User: The target is a DNA-directed RNA polymerase II subunit from Ranavirus, possibly just one domain of it.

Target sequence: MDPKLVENVAAMLSSRGCGSPCELKFRTWQDLGHECVNPPQGYAIWYASCPVAAPFMKRFEPEPDAVNLLIYETSITFDAVKKLAAIDNLETFPAASFQFNLAKLIPRHVLWKRLNDPGYPKGAKFYPRLLVSDPACKYHGFRRGDLVHVHPHDVYVVI

Starting minibinder: MEEFFKSKSEKRGFMTTYLLQFAAEFAKKNKLSDKKREELEEDLRKIMQKTYYKGDVKTFLKEMEKLRKKFEK

Structure prediction before any mutation:
């Protein structure tokens, strides 16, 4: 596994407030790739070295009580994309997206409130918009309705 | 022209997506040293600092092309 990728995955998790200072460590995961042995609490991290296709999908079992990150090195089929997107506790990333630390390249984004949090402002729909499809949202795990401070500017609503 | 009617949020999303694809292609195609990676990161950050909030796609693309030429030589 690329050490730079490992560093940038850890940086992403740190930016999400996972609070783990430890270097992420991986071990061989059968012939599929690698799995993280020391993920932050509440996470499971998988690195697929094989194509993410039907044979892989038959063998992949995400942890039911964790946020699962599946990083794929080579390829992912359209059918696999659709099937994985239906799994609520799973996020997928191409390995190439971790060649750089995105948080260092864009303005700082900080989660303020989620849609159902106490004190969620009634006028949130009038805030400037941040598209949920924006790579910043994927990096930070933002969801529709989230209110996000985009420094040094004002609050944005994810739509 | 449809680009003139796109919101700033759509322009920012496009610019960030372009930046990620550019960085990934460049790192994969070119075997960058750690020092060169840091230099690229700083250059990318400066471009985004200048262009991101305004949604200034024209300036962004111009600066990205200059950066491509710089790192290809």
């Amino acid at each position: 596994m690329d050490p730079k990728l490992v560093e940038n995955v850890a940086a992403m998790l740190s930016s999400r407030g996972c609070g783990s200072p430890c270097e992420l460590k991986f071990r061989t995961w059968q012939d599929l790739g690698h799995e993280c042995v020391n993920p932050p609490q509440g996470y499971a991290i998988w690195y697929a070295s094989c194509p993410v296709a039907a044979p892989f999908m038959k063998r992949f079992e995400p942890e039911p009580d964790a946020v699962n990150l599946l990083i794929y090195e080579t390829s992912i089929t359209f059918d696999a994309v659709k099937k994985l997107a239906a799994i609520d506790n799973l996020e997928t990333f191409p390995a190439a997206s971790f060649q750089f630390n995105l948080a260092k390249l864009i303005p700082r984004h900080v989660l303020w409130k989620r849609l159902n949090d106490p004190g969620y402002p009634k006028g949130a729909k009038f805030y400037p918009r941040l598209l949920v499809s924006d790579p910043a949202c994927k990096y930070h795990g933002f969801r529709r309705g989230d209110l996000v401070h985009v420094h040094p500017h004002d609050v944005y609503v994810v739509i | 022209m449809e680009e003139f009617f796109k919101s700033k949020s759509e322009k920012r999303g496009f610019m960030t997506t372009y930046l990620l694809q550019f960085a990934a292609e460049f790192a994969k195609k070119n075997k960058l040293s750690d020092k060169k990676r840091e230099e690229l990161e700083e250059d990318l950050r400066k471009i985004m600092q200048k262009t991101y909030y305004k949604g200034d796609v024209k300036t962004f693309l111009k600066e990205m092309e200059k950066l491509r030429k710089k790192f290809e030589k």

How does this 73-residue design sit on the target?

Model: Mainly through its first two helices. On helix 1, T16, L19, L20 and A23 cover a hydrophobic patch formed by the target's F100, L102, L105 and P135, while E10 and R12 reach target L131 and Y156. Helix 2 brings L40 and E41 against target F100, and R37 hydrogen-bonds to target Q99. In the following loop, Y52 and Y53 meet target P107 and H153, respectively.

Every structure and binding outcome here is computed, not measured. Each mutant is built on and compared with the reference, the best design so far. Residues are the binder's unless marked as the target's.

User: E10 touches target L131, R12 target Y156, and L20 target L102 and P135. How does E10K/R12E/L20F look for binding?

Model: Very poor; predicted binding deteriorates sharply, and the binder cannot be placed reliably. Two charge reversals and a bulkier ring at the hydrophobic patch could each contribute, but their effects cannot be separated.

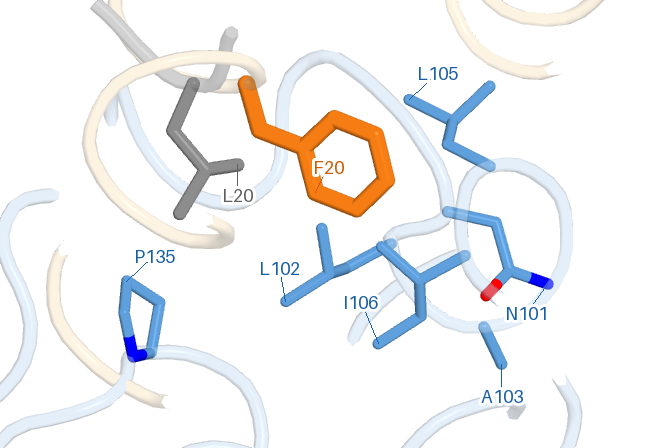
L20F overlaid on the earlier pose near target L102, L105 and P135, with the old side chain gray, the new one orange and target residues blue. In every panel, a dashed line is a polar contact in that particular model; the text counts only contacts that most of the models share.

User: G13 only grazes target D134 and P135. Would G13D be expected to raise or lower binding?

Model: Neither; it would likely leave predicted binding unchanged. D13 rests against target P135, but L20 loses that contact and Y52 loses a hydrogen bond to target H109. Gains and losses may cancel.

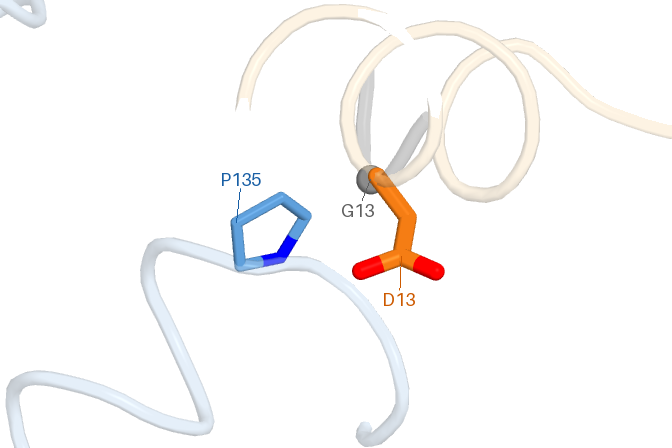
G13D beside target P135, with the old binder overlaid on the new pose.

User: K28, on helix 1, has no consistent target contact. Should I expect K28F to leave binding intact, or change it?

Model: Change it, for the better, according to the prediction. F28 has no consistent contact either, but R12 gains a salt bridge to target D154 and R37 one to target D2, while some other contacts drop away. The benefit may be indirect, through how the helices settle. This mutant becomes the reference.

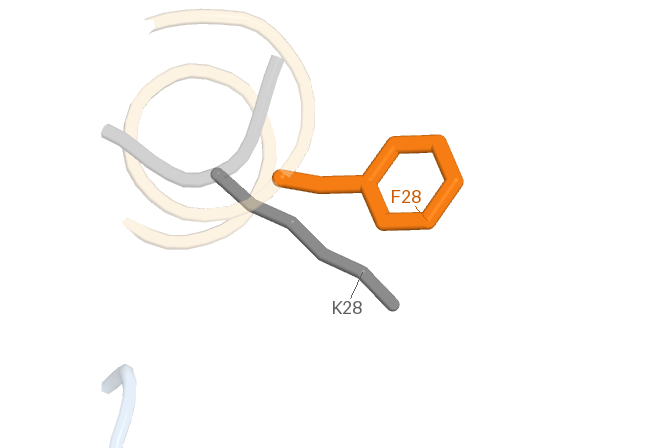
K28F, with the old binder overlaid on the new pose and no target residue close enough to draw.

User: A23 touches target F100, A27 target Q99, and R37 target D2, K4 and F100. Is A23G/A27V/R37H an improvement over the reference?

Model: Yes, a predicted improvement. G23 makes only glancing contact, while V27, L19 and F22 now all meet target F100. H37 gives up the salt bridge, stays against target K4 and hydrogen-bonds to the backbone of target Q99. Removing a methyl at 23 and adding bulk at 27 may seat the target's ring more snugly, though no single mutation can be credited. All three join F28 in the new reference.

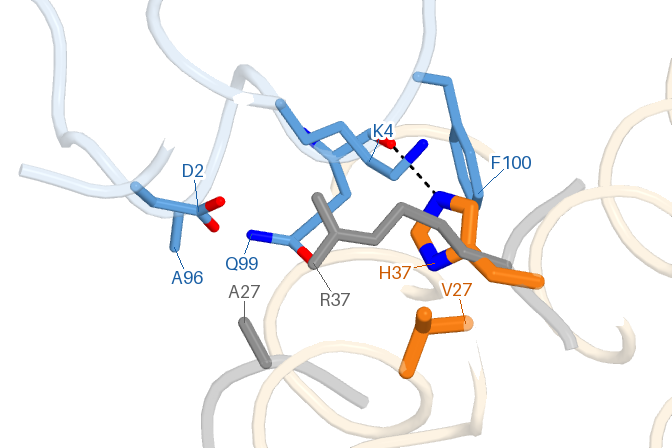
R37H and A27V with target D2, K4, A96, Q99 and F100.

User: T17 just brushes target P135. How does T17Q look?

Model: Unremarkable, with predicted binding unchanged. The longer glutamine lies against target P135, but a polar side chain at the patch's edge probably buries little extra hydrophobic surface.

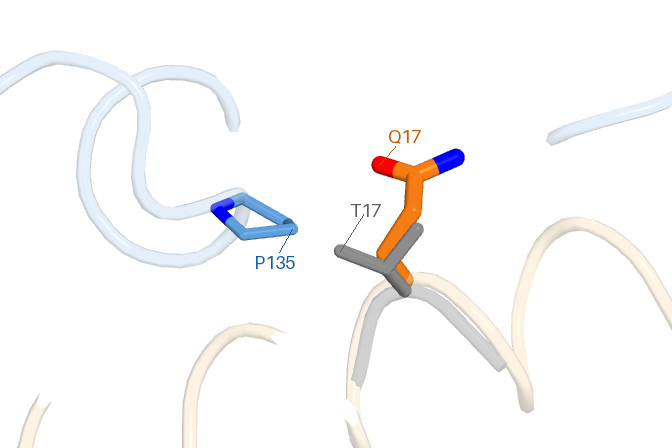
T17Q beside target P135.

User: L44, on helix 2, contacts target F100. Would L44M be expected to raise or lower binding?

Model: Neither, going by the prediction. M44 reaches both target F100 and L105, while L19 loses its contact with target F100. One flexible hydrophobic side chain seems to stand in for another, redistributing the packing.

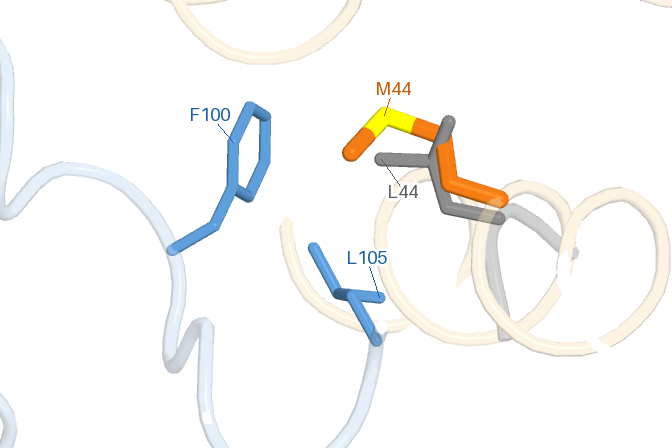
L44M with target F100 and L105.

User: Back to G13, which skims target D134 and P135. Should I expect G13A to leave binding intact?

Model: No, the prediction changes for the worse. A13 presses on target D134, while S9 loses target Y156 and R12 loses its salt bridge to target D154. The methyl may nudge this end of the helix. Yet the larger aspartate is tolerated in the starting design, so size alone does not explain it.

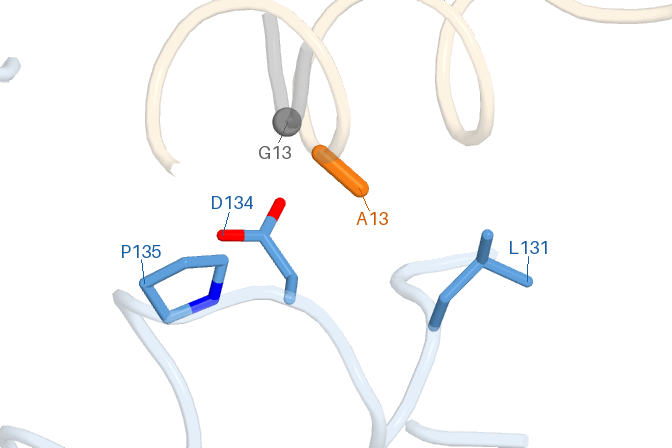
G13A with target L131, D134 and P135.

User: S9 hydrogen-bonds to the backbone of target R129 and touches target Y156. Is S9A an improvement?

Model: No, it is a predicted step backward. A9 still touches target Y156 but has no hydroxyl for the hydrogen bond. With no other contacts changing, that bond to the target's strand is the likely loss.

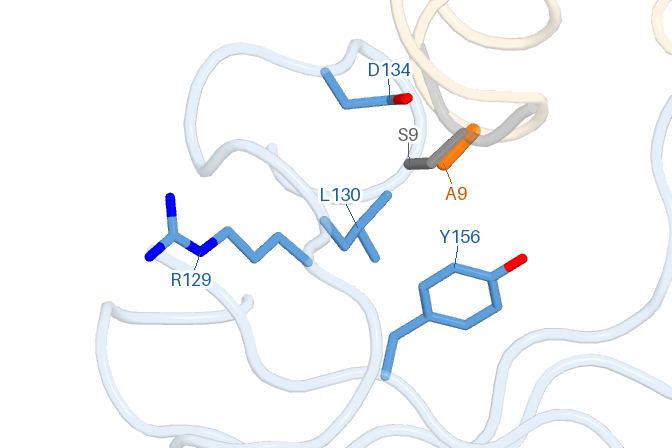
S9A with target R129, L130, D134 and Y156.

User: L19 contacts target F100 and L105. F22 and E41 also touch target F100, and E41 hydrogen-bonds to the backbone of target N101. How does L19N/F22Y/E41P look?

Model: Very poor; computed binding falls steeply, and no dependable binding arrangement emerges. Asparagine puts a polar group on the hydrophobic patch, tyrosine adds a hydroxyl nearby, and proline can disrupt helix 2. Any of them could be responsible.

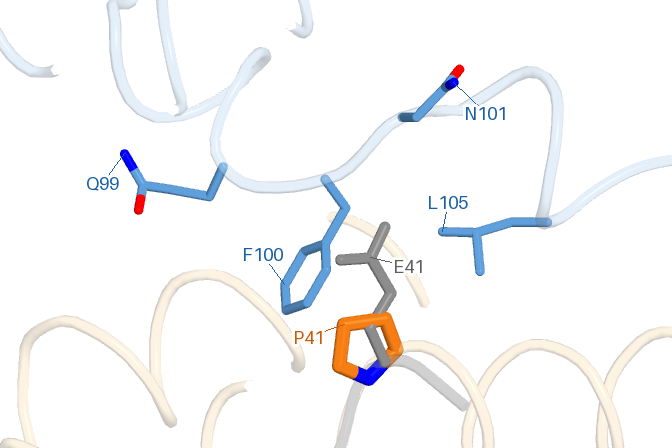
E41P with target Q99, F100, N101 and L105.

User: R12 forms a salt bridge with target D154 and a hydrogen bond to target Y156. Would R12D be predicted to raise or lower binding?

Model: It is expected to lower it. D12 keeps no lasting target contact. Aspartate is probably too short to reach target Y156, and its charge would repel target D154. That also fits the poor prediction for the mutant containing R12E.

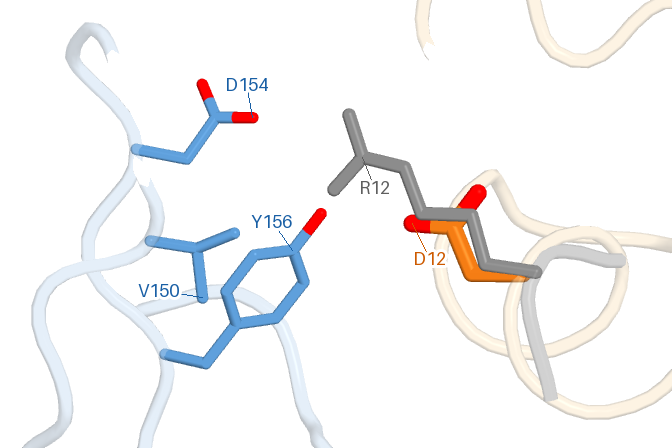
R12D with target V150, D154 and Y156.

User: Y53 rests on target P152. Should I expect Y53F to change binding?

Model: No, it is expected to leave binding intact. F53 only grazes target P152 and D154, so the hydroxyl seems dispensable. R12's salt bridge also disappears, suggesting that the bridge alone does not account for that arginine's value.

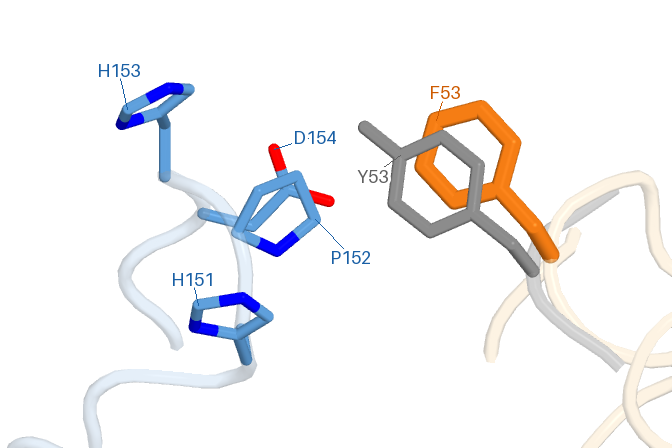
Y53F with target H151, P152, H153 and D154.

User: K73, at the C-terminus, makes no regular target contact. Is K73Q an improvement?

Model: No, it is predicted to be on par. Q73 also stays off the target, so removing this charge probably matters little to the interface.

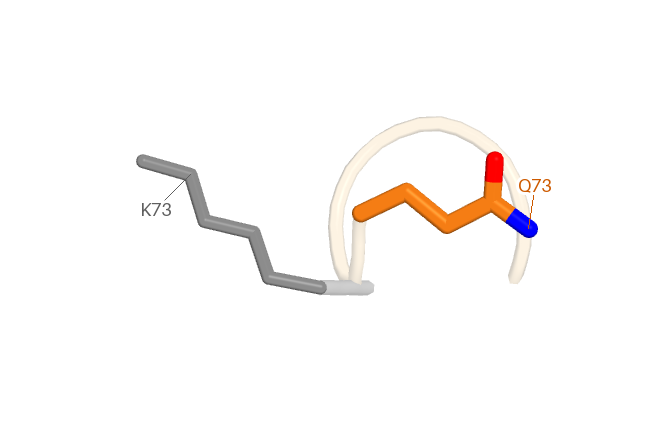
K73Q, with no target residue close enough to draw.

User: K62, on helix 3, also lacks a consistent target contact. How does K62A look?

Model: Unremarkable; predicted binding holds. A62 gains no contact and the interface stays as it is, as one might expect for a helix-friendly replacement away from the target.

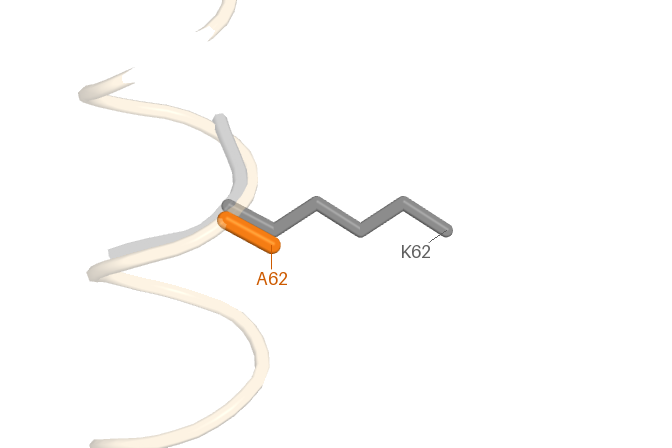
K62A, with no target residue near enough to show.

User: T17 brushes target P135, F28 now lies against target A96 and Q99, and H37 meets target K4 and Q99. Would T17N/F28K/H37R be expected to raise or lower binding?

Model: Neither, in the prediction. N17 touches target P135, K28 leaves the target, and R37 regains its salt bridge to target D2. E38 and E41 form salt bridges to target K4 and K104, respectively, while L19 and F22 lose target F100. Charge pairing may offset the lost packing, so F28 and H37 do not appear indispensable.

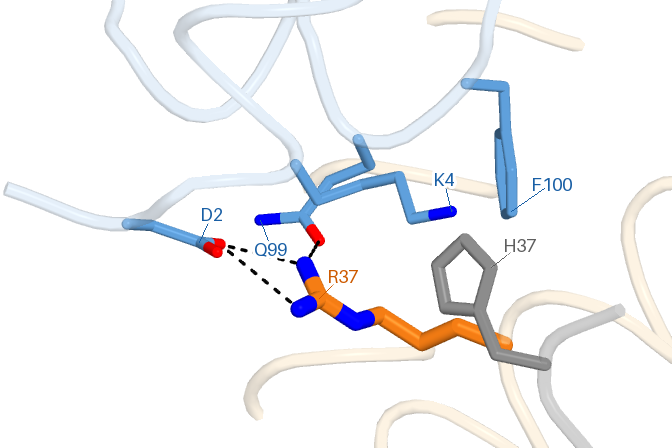
H37R with target D2, K4, Q99 and F100.

User: H37 contacts target K4 and Q99, E41 target F100 and N101, and Y52 target I106 and P107. Should I expect H37N/E41D/Y52S to change binding?

Model: No, predicted binding stays intact. N37 makes only faint contact, D41 trades its old partners for a salt bridge to target K4, and S52 keeps target P107. Elsewhere, K8 pairs with target D154 and T16 reaches target I106. These new contacts may compensate for the smaller side chains.

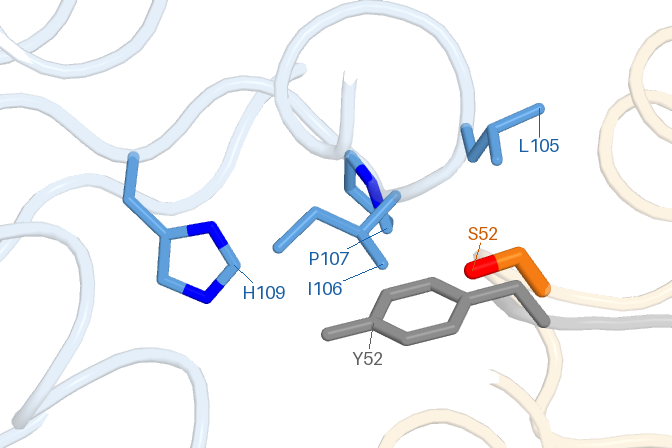
Y52S with target L105, I106, P107 and H109.

User: L19 sits against target F100 and L105. Is L19P an improvement?

Model: No, it is a large predicted step backward. P19 scarcely reaches target F100, and the binder shifts. S9 loses target Y156, R12 its salt bridge, and T16 target L102. Proline both removes leucine's reach and breaks backbone hydrogen bonding mid-helix, which probably explains the widespread disruption.

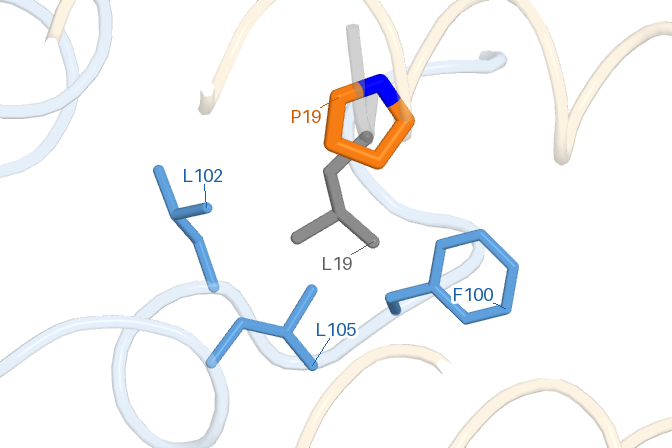
L19P with target F100, L102 and L105.

User: L19 contacts target F100 and L105, L20 target P135, and L44 target F100. How does L19Y/L20N/L44F look?

Model: Very poor; predicted binding drops heavily, with no trustworthy placement on the target. Two aromatic rings may crowd target F100, while asparagine makes a hydrophobic contact polar. Their individual shares are unknown.

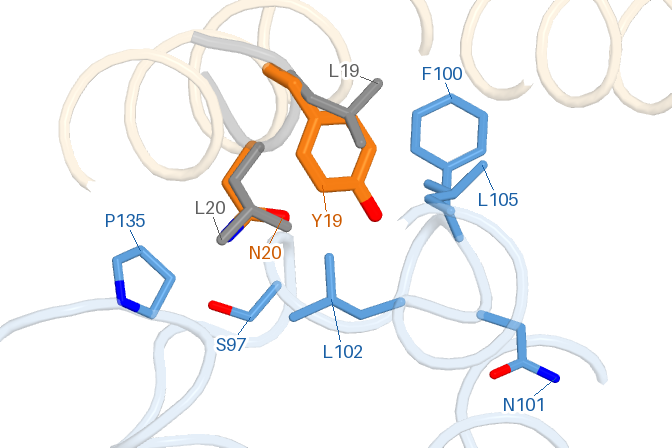
L19Y and L20N with target F100, L102, L105 and P135.

User: S9 meets target R129 and Y156, L19 target F100 and L105, and V27 target F100. Would S9V/L19F/V27T be predicted to raise or lower binding?

Model: It is expected to lower it greatly, and the modelled position is too uncertain to assign contacts. Valine lacks the hydroxyl that S9A suggests is useful, phenylalanine may fit poorly in leucine's place, and threonine adds polarity beside target F100. None is isolated here.

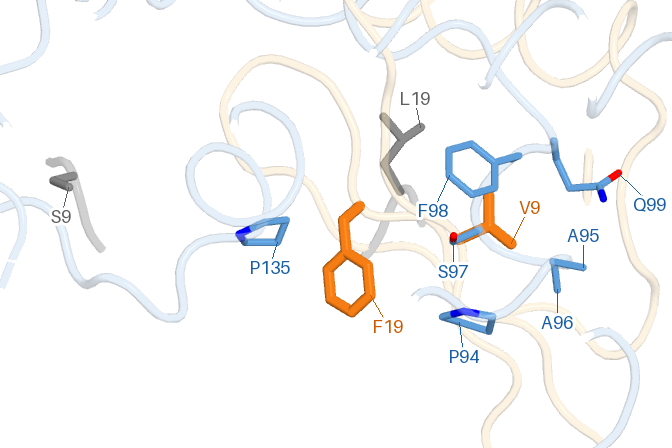
L19F and S9V overlaid on the earlier pose, with target residues including A96, Q99 and P135.

User: Which design comes out best overall?

Model: The one carrying A23G/A27V/K28F/R37H. Its predicted binding is far better than the starting design's, and its interface is modelled with confidence.

Final sequence: MEEFFKSKSEKRGFMTTYLLQFGAEFVFKNKLSDKKHEELEEDLRKIMQKTYYKGDVKTFLKEMEKLRKKFEK

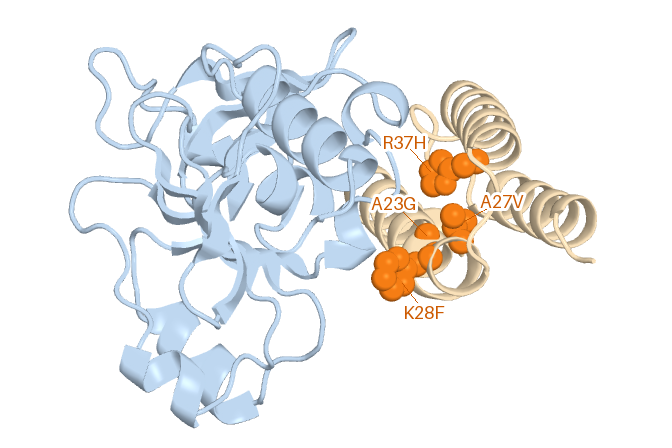
The final complex, with the target pale blue, the binder pale orange and side chains that differ from the start as orange spheres.

User: What does this target want from a binder?

Model: The predictions favor hydrophobic cover over the target's F100, L102, L105 and P135. Target F100 is the hub, surrounded by L19, F22, V27, L40, E41 and L44, while T16 and L20 cover target P135. Leucine looks safest at 19: every mutant replacing it fares far worse, although only proline is tested alone. Position 44 accepts leucine or methionine, and G23 with V27 is favored as part of a combined change.

At the target's strands, the predictions favor a small hydrogen-bonding side chain at 9 for the backbone of target R129, and arginine at 12 for target D154 and Y156. Glycine is preferred to alanine at 13. F28 helps in the starting design, but it and positions 37, 41 and 52 can vary within some combinations. Positions 17, 53, 62 and 73 tolerate the replacements tried.

The predictions disfavor an acidic residue at 12, losing the hydroxyl at 9, and proline within the binding helices. Polar or bulky aromatic replacements for the leucines on the patch also look risky, though that evidence comes only from combined mutations.